# Nanobody mutants against a bacterial RNA polymerase alpha subunit C-terminal domain-containing protein

Target sequence: MSNQTTWPKGVSQPAQRALATAGIENLAQLTAISEAELLKLHGMGPKAIRHLREALAEQGLTFAPGITNLPEVD

Starting nanobody, numbered sequentially: QVQLVESGGGLVQAGGSLRLSCAASGRLLSNSHSGWFRQAPGKEREFVAVVRGIGGITDYAHSVKGRFTISRDNAKNTVYLQMNSLKPEDTAVYYCAVVDFISEDSLRFYWGQGTQVTVSS

In silico complex, binder last:
């Protein structure tokens, strides 16, 4: 994906605004952020997360892991 | 209002090593995710490594595992990328990245200016 900010169809306008406000312009940036962290953003819902996860997977990418190789954190 | 200042890039022979630094101001890196992305000419910017906020949990792109090590010095508010066994395909502009958690329901992704790493064969 070049410099285009083309989000999957299931990512609503409020979700796209949340991403833009956060400075997230492309899918690769999501690999540094977990699903749980992104879901907390105002305008971001489970449907948008699902579509973003699918789009990442199409490029061989994933959201940051929530539990893989994690020590316990408080 | 996070400012990121990168250093440590340069030209190195294949098999060599470089250490990149990213000094942050405006936010404590101990409370943020910080890391590195890279972009080779004509390619998309790609994830390299991250050290996650509290706990300091690290993750790496498959292509750099075992060769690159990310670390964070909280006293200096600086994140480092130690790059060993460098290959020509590691040639790219390396960007420091910080995910700052402004509040419970907002975050901001910041980029540094980038530093060039060139690995000659």
């Amino acid at each position: 994906m070049s410099n285009q900010t083309t989000w999957p169809k299931g990512v609503s306008q409020p979700a796209q605004r949340a991403l833009a406000t956060a400075g997230i312009e492309n899918l690769a940036q999501l690999t540094a952020i977990s699903e749980a962290e992104l879901l907390k953003l105002h305008g971001m819902g489970p449907k948008a997360i699902r579509h973003l996860r699918e789009a990442l997977a199409e490029q061989g990418l994933t959201f940051a892991p929530g539990i893989t190789n994690l020590p316990e954190v408080d | 209002q996070v400012q990121l200042v990168e250093s440590g890039g340069g030209l190195v022979q294949a098999g060599g090593s470089l250490r990149l630094s990213c000094a942050a101001s405006g936010r404590l890196l101990s409370n943020s995710h910080s890391g590195w992305f890279r972009q080779a000419p004509g390619k998309e910017r790609e994830f390299v490594a991250v050290v996650r906020g509290i706990g300091g949990i690290t993750d790496y792109a498959h292509s750099v595992k075992g060769r690159f090590t990310i670390s964070r010095d909280n006293a200096k508010n600086t994140v480092y990328l130690q790059m060993n066994s460098l290959k020509p395909e590691d040639t790219a502009v390396y960007y420091c990245a910080v995910v700052d958690f402004i509040s419970e329901d907002s975050l901001r992704f910041y980029w540094g200016q980038g530093t060039q790493v060139t690995v000659s064969s």

All structures and binding effects here were computed and would need experiments to confirm them.

## R108→F

In the binder's CDR3, R108 hydrogen-bonded to the backbone of target T21 and packed against target A22. R108→F was predicted to leave binding essentially unchanged. The ring lay against target T21, A22 and G23, perhaps making up for the lost bond. The starting design remained the running best.

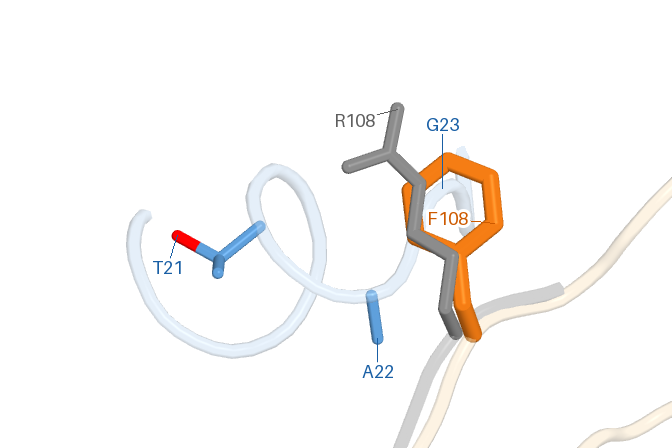
R108→F beside target T21, A22 and G23, with the old side chain gray, the new one orange and target residues blue. Dashes in these pictures mark polar contacts in a single prediction; the text follows the consensus of the predictions, so the two can differ.

## F101→L and F109→L

Both mutations lay in CDR3. Binder F101 rested on target E37, while binder F109 contacted target I24 and Q29 and made a backbone-to-backbone hydrogen bond with target A22. Under the pair, predicted affinity fell sharply. No reliable bound arrangement emerged, and the mutant was dropped. Leucine may have filled either ring's space poorly.

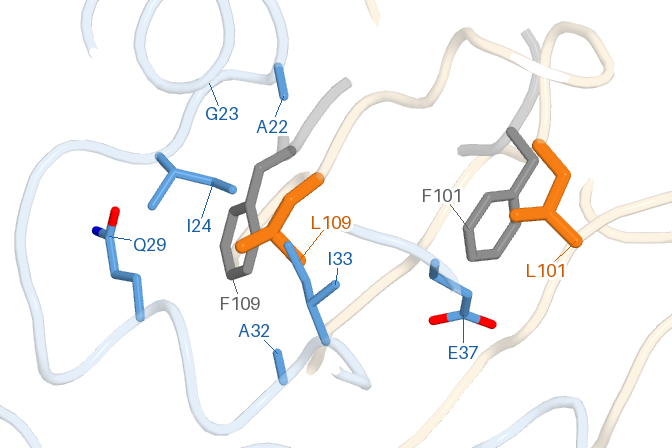
F109→L and F101→L near target A22, I24, Q29 and E37.

## I57→M

Binder I57, in CDR2, had no lasting contact with the target. In silico, I57→M made little difference to affinity. Methionine reached target T68, but that contact apparently added little, so isoleucine stayed.

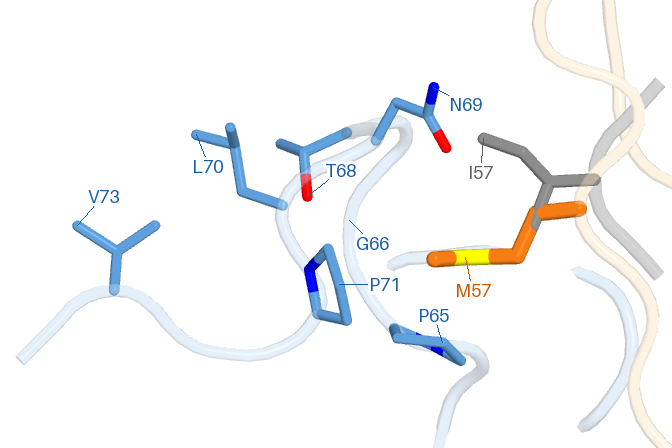
I57→M near target P65, T68 and L70.

## R52→S, D105→L and R108→P

Binder R52, in CDR2, formed a salt bridge with target E37 and a hydrogen bond to the backbone of target P65. In CDR3, D105 grazed target K40, L41 and H42, and R108 contacted target T21 and A22. All told, this mutant was predicted to bind far more weakly, and it was discarded. Its placement was uncertain. Serine may have left a gap, or proline may have distorted the backbone beside binder F109.

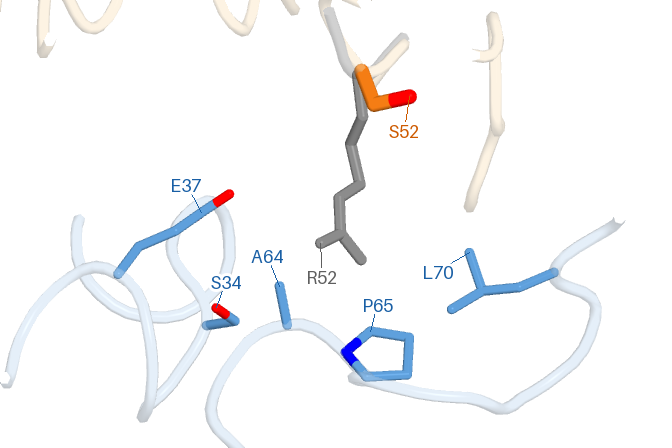
R52→S overlaid on the earlier design's pose, near target E37, A64 and P65.

## F101→Y, E104→Q and F109→H

Within the binder's CDR3, F101 lay on target E37, E104 brushed target K40, and F109 met target A22, I24 and Q29. The computed verdict was strongly detrimental, and none of the three was kept. The mutant had no convincing docking. Both ring positions became more polar, a possible cost that could not be separated from the lost charge.

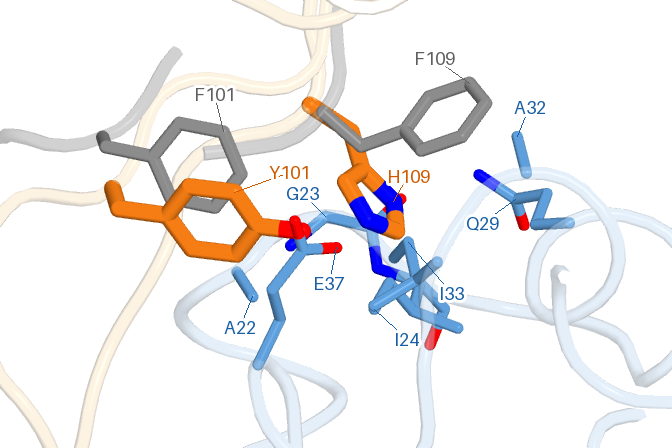
F109→H and F101→Y overlaid on the earlier design's pose, near target A22, I24, Q29 and E37.

## S106→P and F109→N

Binder S106 only skimmed target L41, whereas binder F109 sat against target I24 and Q29. The mutations were predicted to make a much less potent binder than the running best, and were dropped. No bound position could be trusted. Asparagine probably could not replace the ring's packing, though proline may also have bent CDR3.

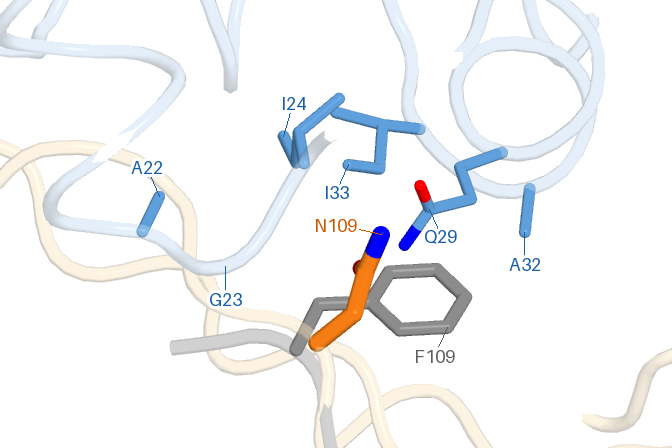
F109→N overlaid on the earlier design's pose, near target A22, I24 and Q29.

## V99→T

Binder V99, early in CDR3, packed against target I33. V99→T greatly weakened predicted binding, so valine stayed. The complex could no longer be modelled with confidence. Threonine has nearly valine's shape but swaps a methyl for a hydroxyl, suggesting that this spot needed a nonpolar surface.

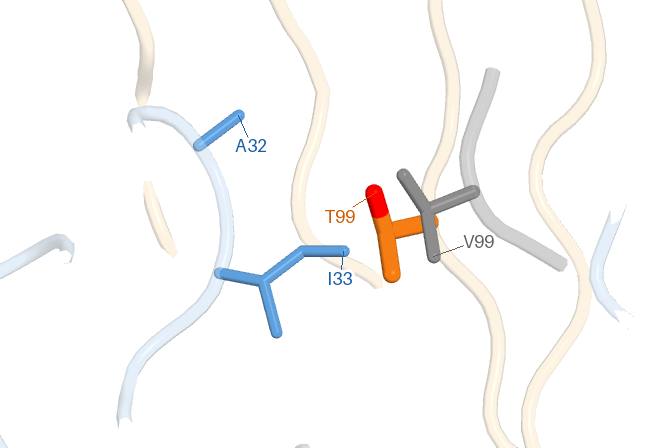
V99→T beside target A32 and I33.

## D100→R

Binder D100, in CDR3, made no consistent target contact. Under D100→R, predicted affinity rose, and the mutant became the running best. Arginine made no consistent contact either, so direct interactions did not explain the gain. Reversing the charge may have altered the loop's shape or suited the nearby acidic target E37.

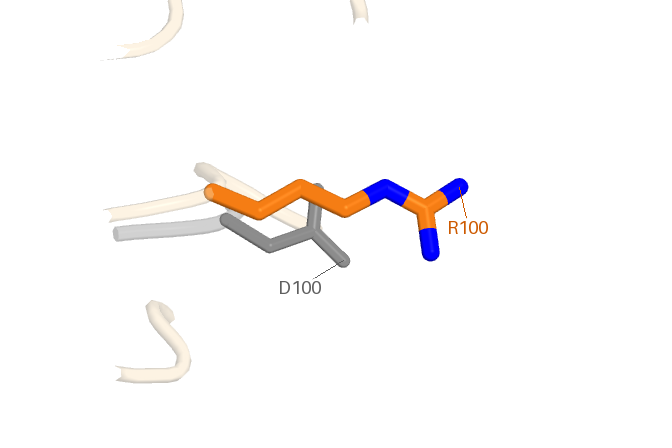
D100→R, with no target residue close enough to be drawn.

## L107→M

Binder L107, in CDR3, nestled against target A22, I33 and L41. In silico, L107→M left affinity about the same, and leucine was retained. Methionine kept target I33 and L41 and traded A22 for E37. This hydrophobic patch seemed to accept either similarly sized side chain.

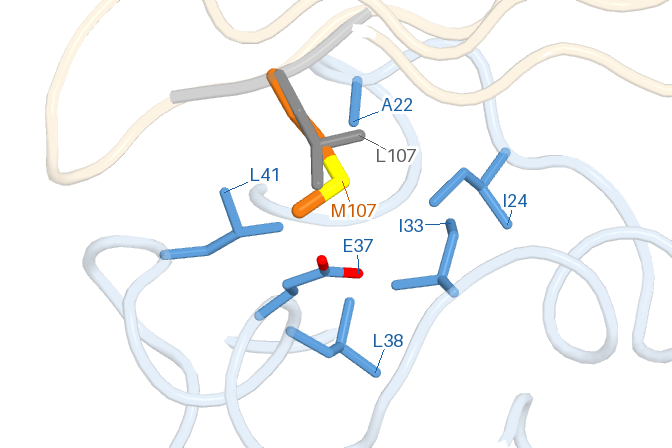
L107→M among target A22, I33, E37 and L41.

## R52→Y

In the running best, binder R52 paired with target E37, bonded to the backbone of target P65 and lay against target A64 and I67. Overall, the R52→Y mutant was expected to bind more weakly, and it was set aside. Tyrosine hydrogen-bonded to the backbone of target T31 and contacted target A64, P65 and I67. The salt bridge was gone, but an awkward fit of the rigid ring could also explain the decline.

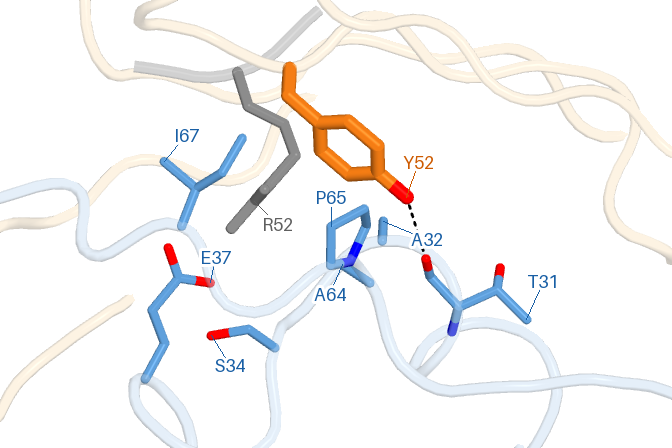
R52→Y near target T31, E37, A64, P65 and I67.

## L107→V and F109→Y

Binder L107 covered target A22, I33 and L41, and binder F109 adjoined target A22, I24 and Q29. The pair was computed to be highly detrimental and was not kept. No dependable complex resulted. Valine may have been too short for its patch, or tyrosine's hydroxyl may have lacked room.

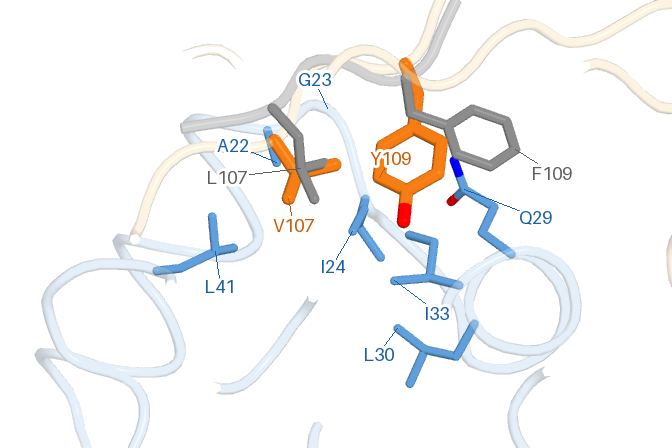
F109→Y and L107→V overlaid on the earlier design's pose, near target A22, I24, I33 and L41.

## R52→I, I102→P and E104→S

Binder R52 and E104 formed salt bridges in the running best, with target E37 and K40 respectively. Binder I102, in CDR3, had no persistent contact. The mutations were predicted to yield a more potent binder, which became the running best.

Binder I52 packed against target I67, S104 only grazed target K40, and P102 made no regular contact. Binder V50 gained target A32, while F109 lost target I24. Neither salt bridge appeared essential in this combination. Compact nonpolar packing or a proline-stiffened CDR3 may have helped, but no mutation could be credited alone.

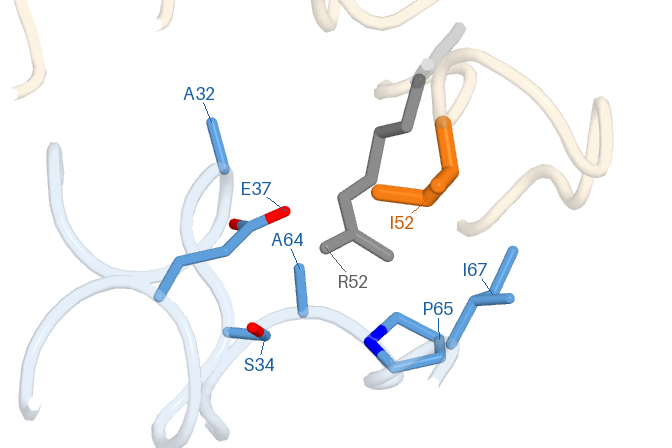
R52→I near target E37, P65 and I67.

## V50→L, F101→W and S103→F

Binder V50, in CDR2, touched target A32. In CDR3, F101 rested on target E37 and S103 had no stable contact. Together, the mutations weakened predicted binding and were dropped.

Binder L50 kept target A32, W101 added target P71, and F103 reached target V73. Binder N31 also met target P71, and F109 regained target I24. The added contacts did not explain the loss, though the larger side chains may have strained the fit.

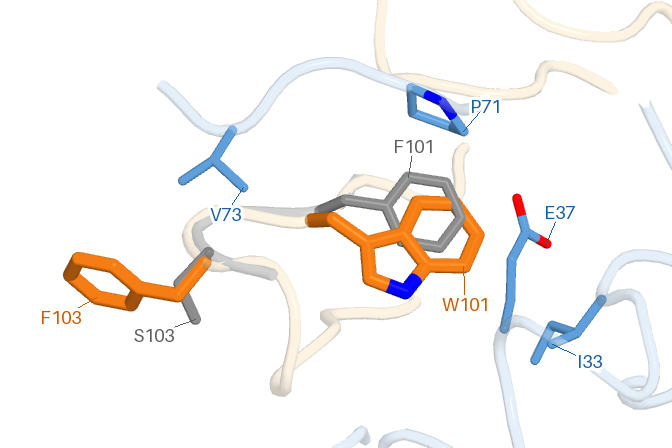
F101→W and S103→F near target E37, P71 and V73.

## S103→I, S104→E and F109→Y

Binder S103 made no lasting contact, S104 brushed target K40, and F109 engaged target A22 and Q29. Under these CDR3 mutations, computed affinity dropped steeply, and the running best stood. The binder could not be placed reliably. F109→Y had now appeared in two such mutants, casting suspicion on the hydroxyl without isolating it.

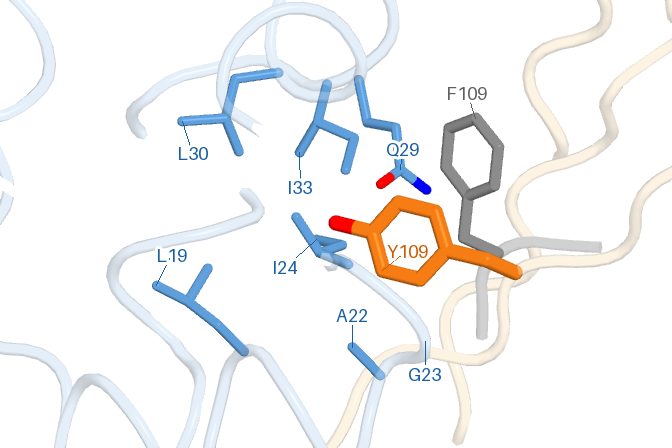
F109→Y overlaid on the earlier design's pose, near target A22, I24 and Q29.

## H33→N and D105→T

Binder H33, in CDR1, lay against target E37 and hydrogen-bonded to it. Binder D105 lightly touched target K40, L41 and H42. In silico, the pair raised affinity, giving a new running best.

Binder N33 hydrogen-bonded to target N69 and the backbone of target A32. Binder T105 remained at the margin, and L107 gained target L38. The small amide, which can both donate and accept hydrogen bonds, may have suited this site, although D105→T could also have contributed.

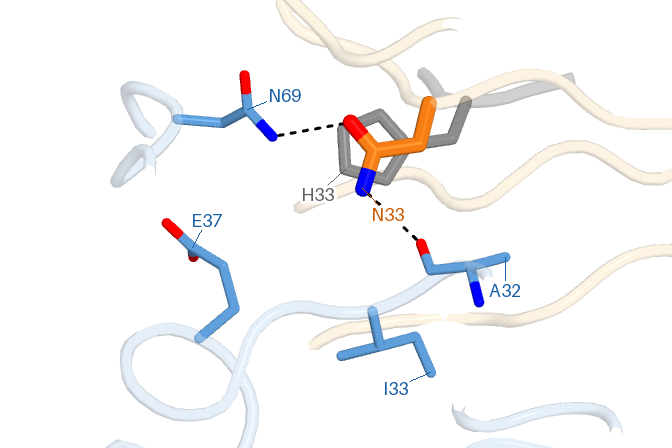
H33→N near target A32, E37 and N69.

## V50→F and L107→P

Binder V50 contacted target A32, and binder L107 filled the patch formed by target A22, I33, L38 and L41. On balance, the mutant was predicted to bind much more weakly, and it was discarded.

Binder P107 retained only target L41, while F50 still touched target A32. Binder F101 gained target I33, and F109 gained target G23 and A32. Losing leucine's reach was a likely cost, though crowding by F50 was also possible.

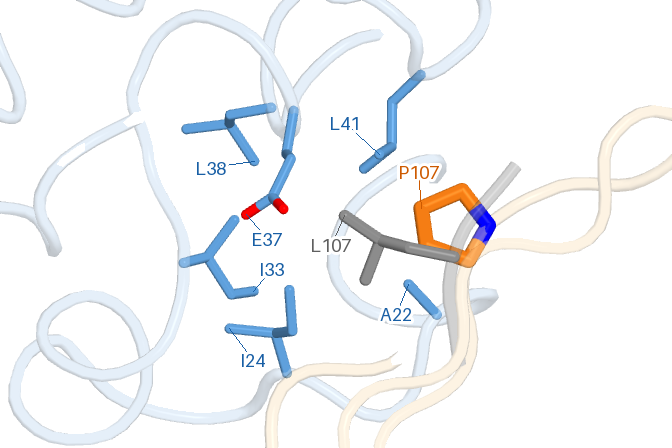
L107→P near target A22, I33, L38 and L41.

## The final design

The best design carried H33→N, R52→I, D100→R, I102→P, E104→S and D105→T. It had a confidently modelled interface and was predicted to bind far better than the starting nanobody.

Final sequence: QVQLVESGGGLVQAGGSLRLSCAASGRLLSNSNSGWFRQAPGKEREFVAVVIGIGGITDYAHSVKGRFTISRDNAKNTVYLQMNSLKPEDTAVYYCAVVRFPSSTSLRFYWGQGTQVTVSS

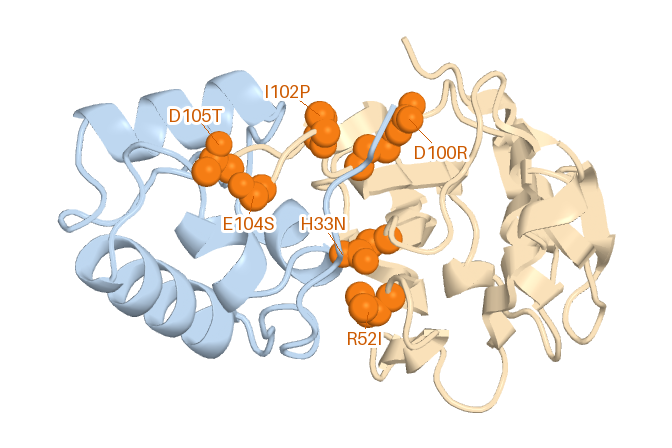
The final complex, with the target pale blue, the binder pale orange and side chains differing from the start as orange spheres.

## What this target wants from a binder

The predictions favored a nonpolar CDR3 core: valine at binder position 99 against target I33, leucine or methionine at 107 over the patch around target I33 and L41, and phenylalanine at 101 and 109 against target E37 and Q29. Binder framework residues F37, F47 and W111 covered the helical surface at target A28, Q29, T31 and A32.

Around that core, the favored combinations placed a small amide at binder 33 toward target A32 and N69, valine at 50 against target A32, and isoleucine at 52 against target P65 and I67. They also had arginine at binder 100, proline at 102, and small neutral residues at 104 and 105. Of the retained mutations, only D100→R was tested alone.

The predictions argued against a hydroxyl at binder 99 and tyrosine at 52. Replacing F101 or F109, shortening L107 and enlarging V50 also fared poorly, though always alongside other mutations. Extra contacts or salt bridges were not in themselves a guide to better predicted binding.